Interviewer: What surface does this minibinder cover on its target, a peptidase A2 domain-containing protein from Katanobacteria?

The target sequence is: MCAVVIDYRLDRFVDKLGREALVYVPIIDLVLHANHKYSPGLACYLDTGAHYNVFPEEVALASFGMSQKSISKGLELPILGVGGCSATAYGFDVEIIHPYFKFMSKIYFLKNQPFPLLGRVGFMDHFDKITLNEKDKKLELVI

The 64-residue starting binder is: MKATAQFLEYVKRDDVNFLPVRIEDEDGIVQSYTFPVSEDPDEWEEVVEEELDERGFHEVTVKR

This is the structural model for those sequences.
Amino acid sequence: MCAVVIDYRLDRFVDKLGREALVYVPIIDLVLHANHKYSPGLACYLDTGAHYNVFPEEVALASFGMSQKSISKGLELPILGVGGCSATAYGFDVEIIHPYFKFMSKIYFLKNQPFPLLGRVGFMDHFDKITLNEKDKKLELVI
Amino acid sequence: MKATAQFLEYVKRDDVNFLPVRIEDEDGIVQSYTFPVSEDPDEWEEVVEEELDERGFHEVTVKR
């Protein structure tokens, strides 16, 4: 049994008044391996509200030599957006690689998705326990 | 922004070489990154400096 501890990252955003604000967030740097290619290091957000891993389509285009046509051959996942708009994400089997763990998972690529999101099915369900320690600003992953 | 970068223990996983790096900025805020690097340690400092520059750390002091 192994525990991985990852410090939260300080994320900058612009609030509704145009001011910069800082929030500590659980971000995990990962490398993806698919189609005989490796991605660069990707800053991925741990999102307990996401059912699946949903990544920007640009990751597949840039990292795996895919086209929009080849992306559309993936496993379809309808995404219902705010305001009732829908879009389709396309799922592919991908190896998720971190210094202290790796596993095969499904990653859905979505046009106009701004950030790589790590969801409940395909990421969080690979760990026995996940702790968000807000006082210490640390993510703990028990394998 | 200025930062000090501490290289942590290099880890190879499959065909990926990872360098964990702990940074401390001029406000004393500590953050951790994990960068894919080459196998050649002589190249690590340049890669890390470039990666941190892209993230707003434009003057980085490396300590080992």
């Amino acid at each position: 049994m192994c525990a991985v501890v990852i410090d939260y990252r300080l994320d900058r955003f612009v609030d509704k008044l145009g001011r910069e604000a800082l929030v500590y967030v659980p971000i995990i740097d990962l490398v993806l391996h698919a189609n005989h290619k490796y991605s660069p290091g990707l800053a991925c957000y741990l999102d307990t509200g996401a059912h699946y891993n949903v990544f920007p389509e640009e990751v597949a285009l840039a990292s795996f030599g895919m086209s929009q046509k080849s992306i559309s051959k993936g496993l379809e996942l309808p995404i219902l957006g705010v305001g009732g708009c829908s879009a389709t994400a396309y799922g592919f089997d991908v190896e998720i690689i971190h210094p202290y763990f790796k596993f095969m998972s499904k990653i859905y690529f979505l046009k106009n998705q701004p950030f790589p999101l790590l969801g409940r099915v395909g990421f969080m369900d690979h760990f026995d326990k996940i702790t968000l320690n807000e006082k210490d600003k640390k993510l703990e992953l028990v394998i | 922004m200025k930062a000090t970068a501490q290289f942590l223990e290099y880890v190879k996983r499959d065909d990926v070489n990872f360098l964990p790096v702990r940074i401390e900025d001029e406000d004393g805020i500590v953050q951790s990154y994990t960068f894919p690097v080459s196998e050649d340690p002589d190249e690590w400092e340049e890669v890390v400096e470039e990666e941190l520059d892209e993230r707003g750390f434009h003057e980085v002091t490396v300590k080992r």

Designer: It covers several strands and their neighbouring loops. Binder V11, R13, V16 and F18 lie over a largely nonpolar patch that includes target V31, Y38, I97, P99 and Y100. The binder's fourth strand makes backbone hydrogen bonds to target R9 and D29. All structures and outcomes here come from computation, not from experiment.

Interviewer: What does D15Y do in the binder's loop?

Designer: Predicted binding stays about the same. Aspartate hydrogen-bonds to target Y38, while tyrosine only rests against it, which suggests that this bond is dispensable. The starting design stays.

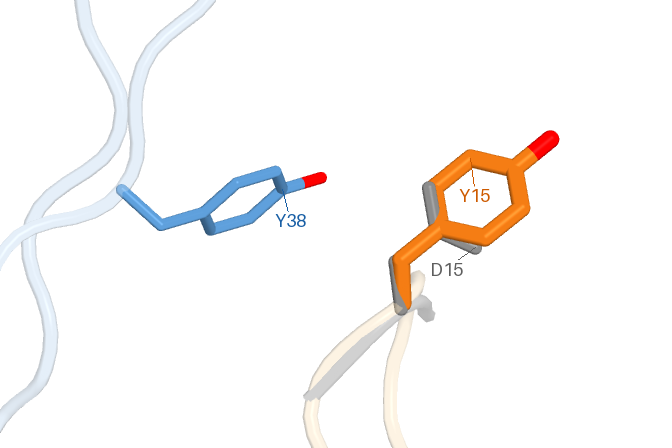
D15Y beside target Y38, with the old side chain gray, the new one orange and the target's residues blue. Here and below, any dashes link polar atoms that lie close in one sampled model; only those that persist from model to model count as bonds in the text.

Interviewer: And D15E together with V30I?

Designer: That design is predicted to bind better. Glutamate keeps contact with target Y38 without the hydrogen bond. On the fourth strand, isoleucine grazes target D7 and Y8, where valine had no steady contact. Neither replacement can be credited alone, and both carry forward.

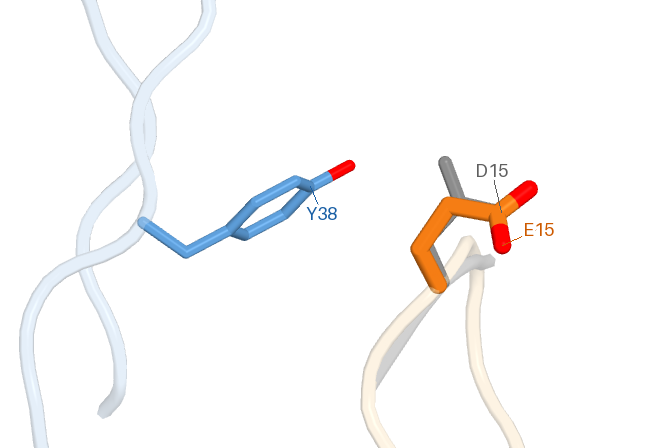
D15E beside target Y38.

Interviewer: From there, what about the loop replacements E9L and E15D?

Designer: The pair is predicted to bind worse. Leucine loses the faint contact of binder E9 with target Y100, while aspartate restores the hydrogen bond to target Y38. These small changes don't clearly explain the decline, and neither is kept.

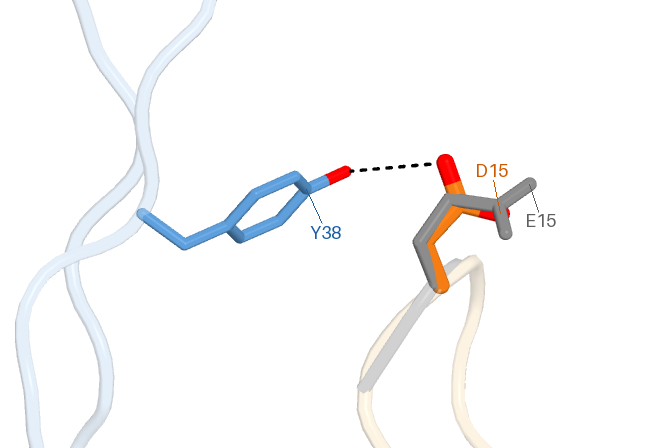
E15D beside target Y38.

Interviewer: How do E9K and F18H fare?

Designer: Predicted binding is far worse than for the best design so far, and the binder can no longer be placed reliably. Its F18, on the third strand, had nestled among target V31, I97, H98 and P99. A more polar histidine may suit that patch poorly, though the charge reversal at position 9 could contribute.

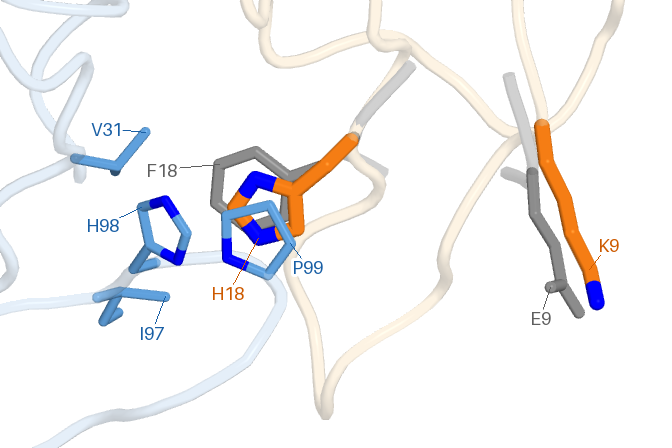
F18H and E9K with target V31, I97, H98 and P99.

Interviewer: What happens with R13Q and Q31R?

Designer: The design is predicted to bind about equally well, so it isn't adopted. On the second strand, glutamine preserves arginine's hydrogen bonds to the backbone of target H98 and P99. Binder R31 only brushes target L10, whereas Q31 touched target R9 and bonded to the L10 backbone. Those losses are either cheap or offset.

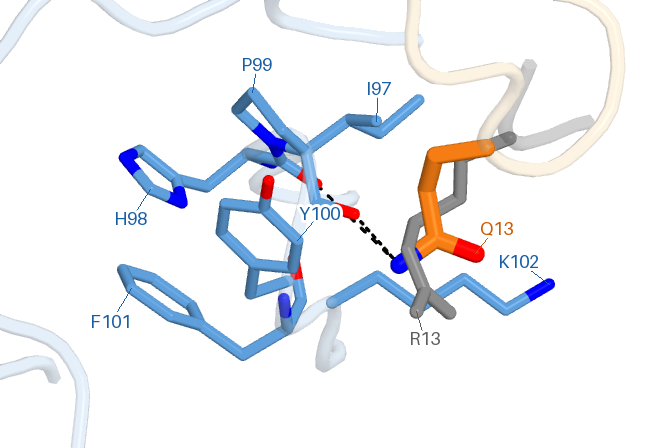
R13Q with the target stretch from I97 to K102.

Interviewer: What about D14E with Y33H?

Designer: Together they are predicted to bind worse and are dropped. Loop residue 14 keeps its salt bridge to target K102, and histidine still meets target R9. Elsewhere, binder Q31 loses its bond to target L10, and binder R55 gains a salt bridge to target D29 but approaches the likewise positive R9. The cause is unresolved.

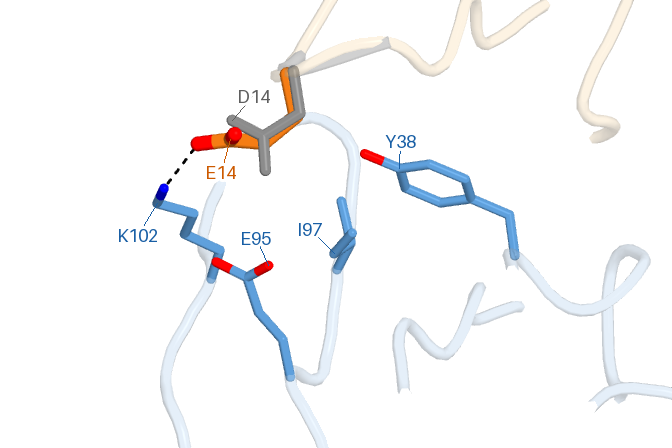
D14E with target Y38, E95, I97 and K102.

Interviewer: And E15D combined with V16E?

Designer: This one is predicted to bind far worse, with no dependable arrangement of the complex. Binder V16, on the third strand, had sat against target V31 and Y38. Burying a charge there is plausibly costly, although V16E isn't seen alone.

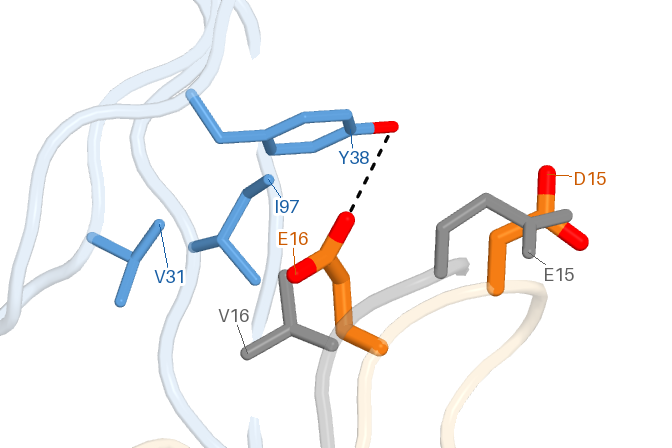
V16E and E15D with target V31, Y38 and I97.

Interviewer: What does R13N do by itself?

Designer: With asparagine, the design is predicted to bind better. Arginine lay along target I97, P99 and Y100 and bonded to the backbone of H98 and P99. Asparagine still touches P99 but bonds to the backbone of H98 and F101. Binder D14 also gains a hydrogen bond to target Y38, and binder V16 reaches target I97. A short amide may fit this backbone more neatly than longer side chains do. N13 carries forward.

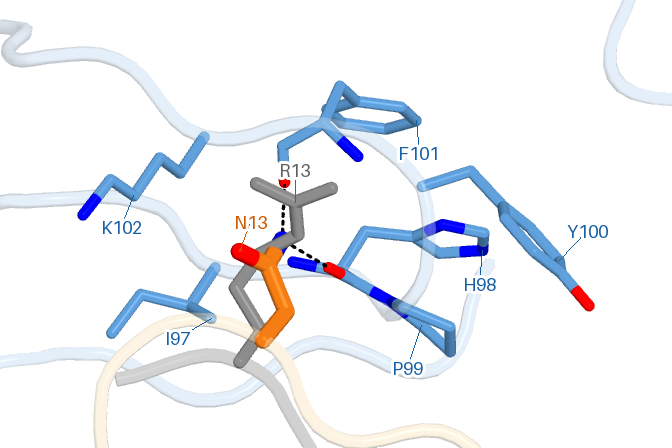
R13N with target residues I97 through K102.

Interviewer: How about Y33E on the fourth strand?

Designer: It is predicted to bind far worse, so tyrosine stays. Glutamate might seem a natural partner for target R9, but it touches that residue without forming a salt bridge. Binder R55 moves near R9, and binder D14 loses its bond to target Y38. A broad aromatic face probably suits this arginine better than a negative charge.

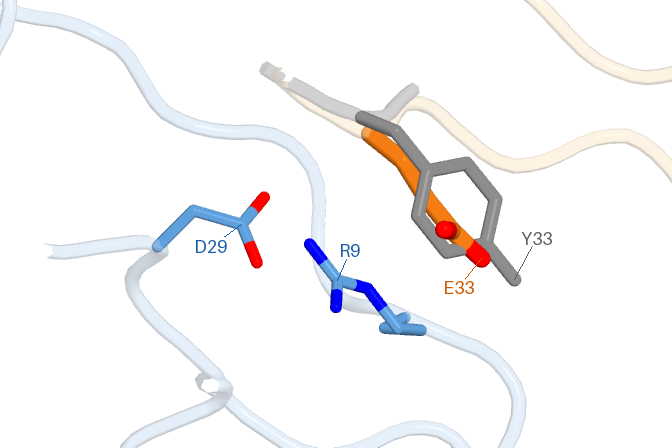
Y33E with target R9 and D29.

Interviewer: What follows from V11W and D14W?

Designer: Far worse binding is predicted. Binder W11 keeps contact with target Y100 but loses P99. Binder W14 gives up the salt bridge to target K102, spreads over I97 and F101, and bonds to the H98 backbone, while binder N13 trades its bonds to H98 and F101 for one to P99. The bulky rings may disturb a close fit.

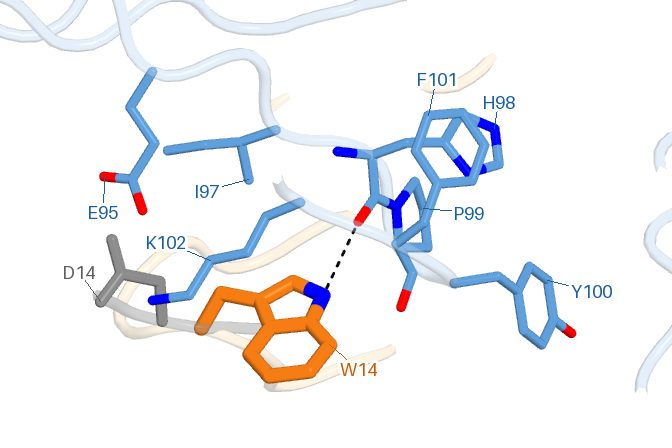
D14W with target E95 and I97 through K102.

Interviewer: And T34N, on the fourth strand?

Designer: Predicted binding is essentially unchanged, and threonine stays. Both residues touch target P99 and hydrogen-bond to target D29 through their own backbone, which may be why the swap matters little.

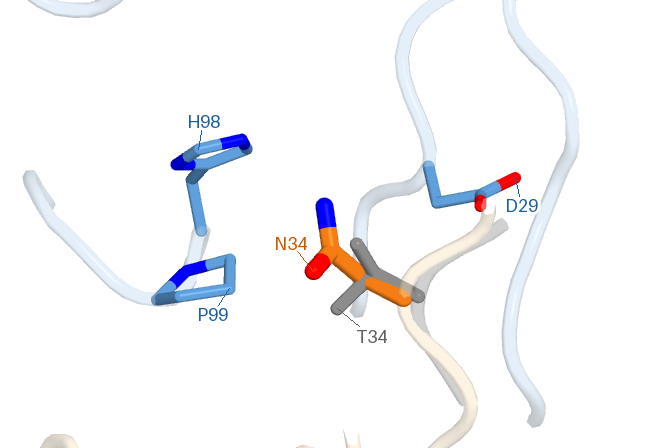
T34N with target D29, H98 and P99.

Interviewer: What about D14E paired with F18M?

Designer: They are predicted to bind far worse than the best design so far. Glutamate loses the salt bridge to target K102 and the hydrogen bond to Y38. Methionine reaches the same target residues as phenylalanine, yet binder N13 loses its bond to target H98 and binder V11 leaves target Y100. Either replacement could be loosening this region.

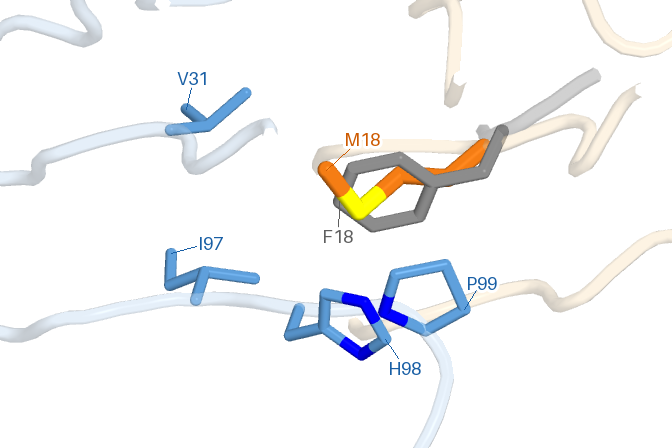
F18M with target V31, I97, H98 and P99.

Interviewer: How does the design respond to N13F and D14G?

Designer: It is predicted to bind far worse. Phenylalanine leans on target F101 and K102, but its side chain cannot make asparagine's hydrogen bonds. Glycine removes the carboxylate that held target K102 and Y38. Nonpolar contact seems a poor substitute for this polar network.

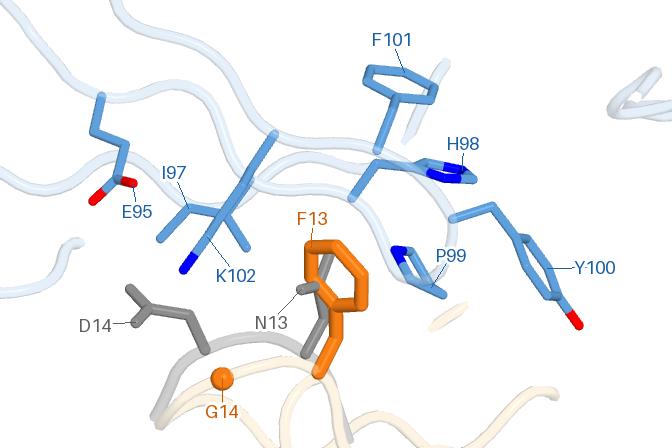
N13F and D14G with target E95 and I97 through K102.

Interviewer: What do Y33F and P36V do?

Designer: The design is predicted to bind better, and both carry forward. Phenylalanine keeps a ring against target R9, so the hydroxyl appears unnecessary. Further along the fourth strand, valine only skims target V31 and G41, which proline contacted more fully. Binder D14 gains contact with target Y38, and binder S32 with target D7. The strand may settle more comfortably, but the credit cannot be divided.

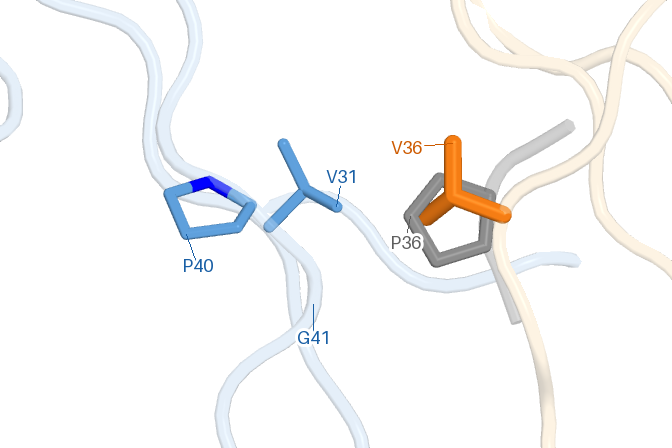
P36V with target V31, P40 and G41.

Interviewer: And P20V on the third strand?

Designer: It makes no real difference to predicted binding, so proline remains. Neither residue touches the target steadily. Binder E9 gains a hydrogen bond to target Y100, without evident benefit.

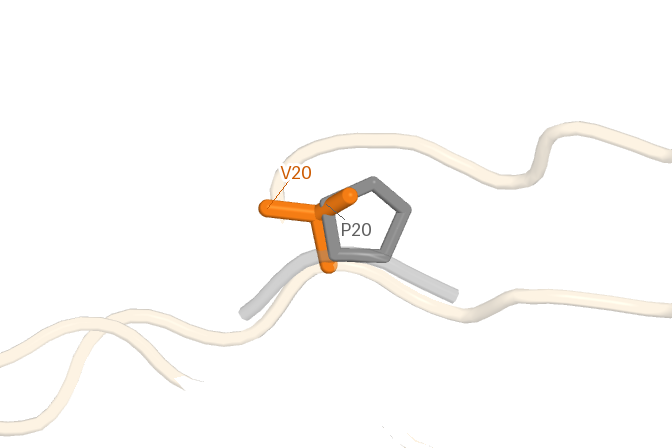
P20V, with no target residue near enough to be drawn.

Interviewer: What about F18I with I29V?

Designer: That combination is predicted to bind far worse. Binder V29 keeps isoleucine's contacts with target L10 and Y24. Binder I18, however, retains only target P99, losing V31, I97 and H98, and binder N13 loses its bond to H98. The missing ring is the likelier cause, though it isn't isolated.

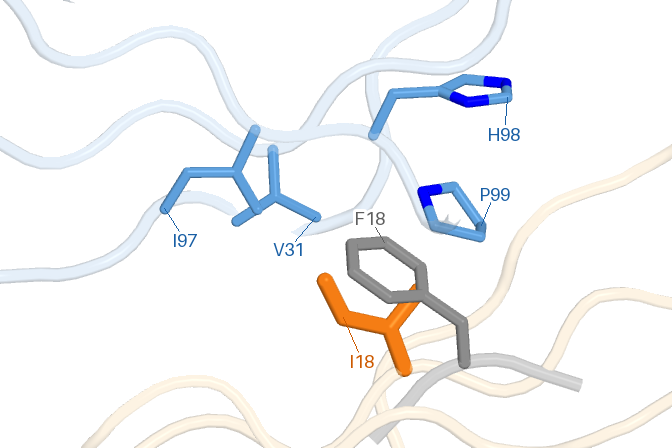
F18I with target V31, I97, H98 and P99.

Interviewer: And D14Y with F18M?

Designer: Predicted binding is far worse, and neither is kept. Tyrosine hydrogen-bonds to target E95 and K102 but gives up the salt bridge and the bond to Y38. Methionine again keeps phenylalanine's partners, while binder N13 loses its bond to target F101 and binder V11 leaves target Y100. The new bonds apparently fail to compensate.

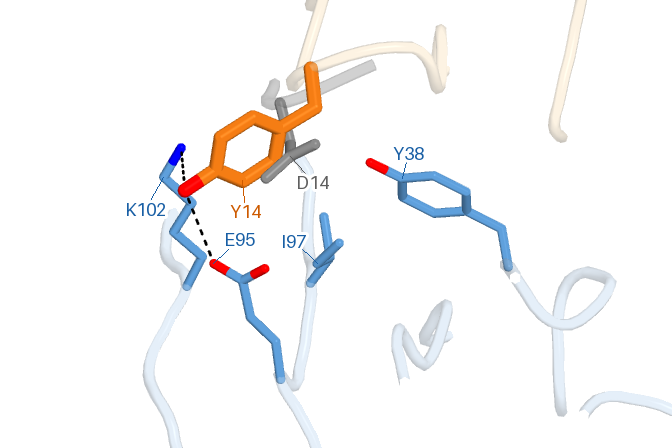
D14Y with target Y38, E95, I97 and K102.

Interviewer: Which design is best overall?

Designer: The one carrying R13N, D15E, V30I, Y33F and P36V. It is predicted to bind far better than the start, with a confidently modelled interface.

Its sequence is: MKATAQFLEYVKNDEVNFLPVRIEDEDGIIQSFTFVVSEDPDEWEEVVEEELDERGFHEVTVKR

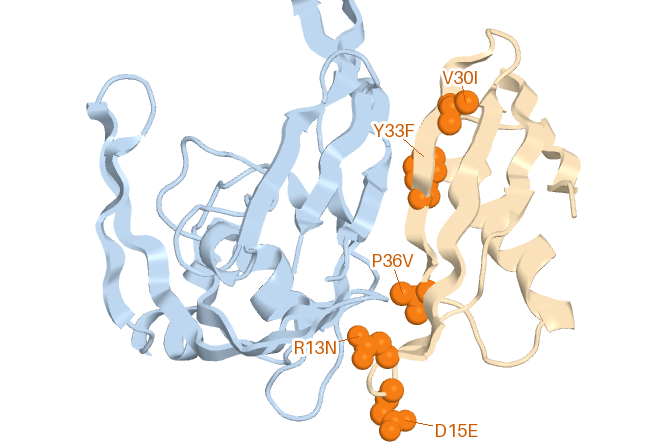
The whole final complex, with the target pale blue, the binder pale orange and side chains that differ from the start as orange spheres.

Interviewer: What does this target want from a binder?

Designer: The predictions favor a nonpolar centre, with binder V11, V16 and the F18 ring covering the patch around target V31, I97 and P99. Beside it they favor short polar side chains: asparagine at 13 for the backbone of target H98 and F101, and aspartate at 14 for target K102 and Y38. The fourth strand keeps its backbone bonds to target R9 and D29, with phenylalanine or tyrosine at 33 against R9. Binder positions 15, 20 and 34 tolerate some change.

The predictions disfavor glutamate at 33. On the less certain evidence of paired replacements, they also argue against a charge at 16, bulky rings at 11, 13 or 14, and giving up D14 or F18.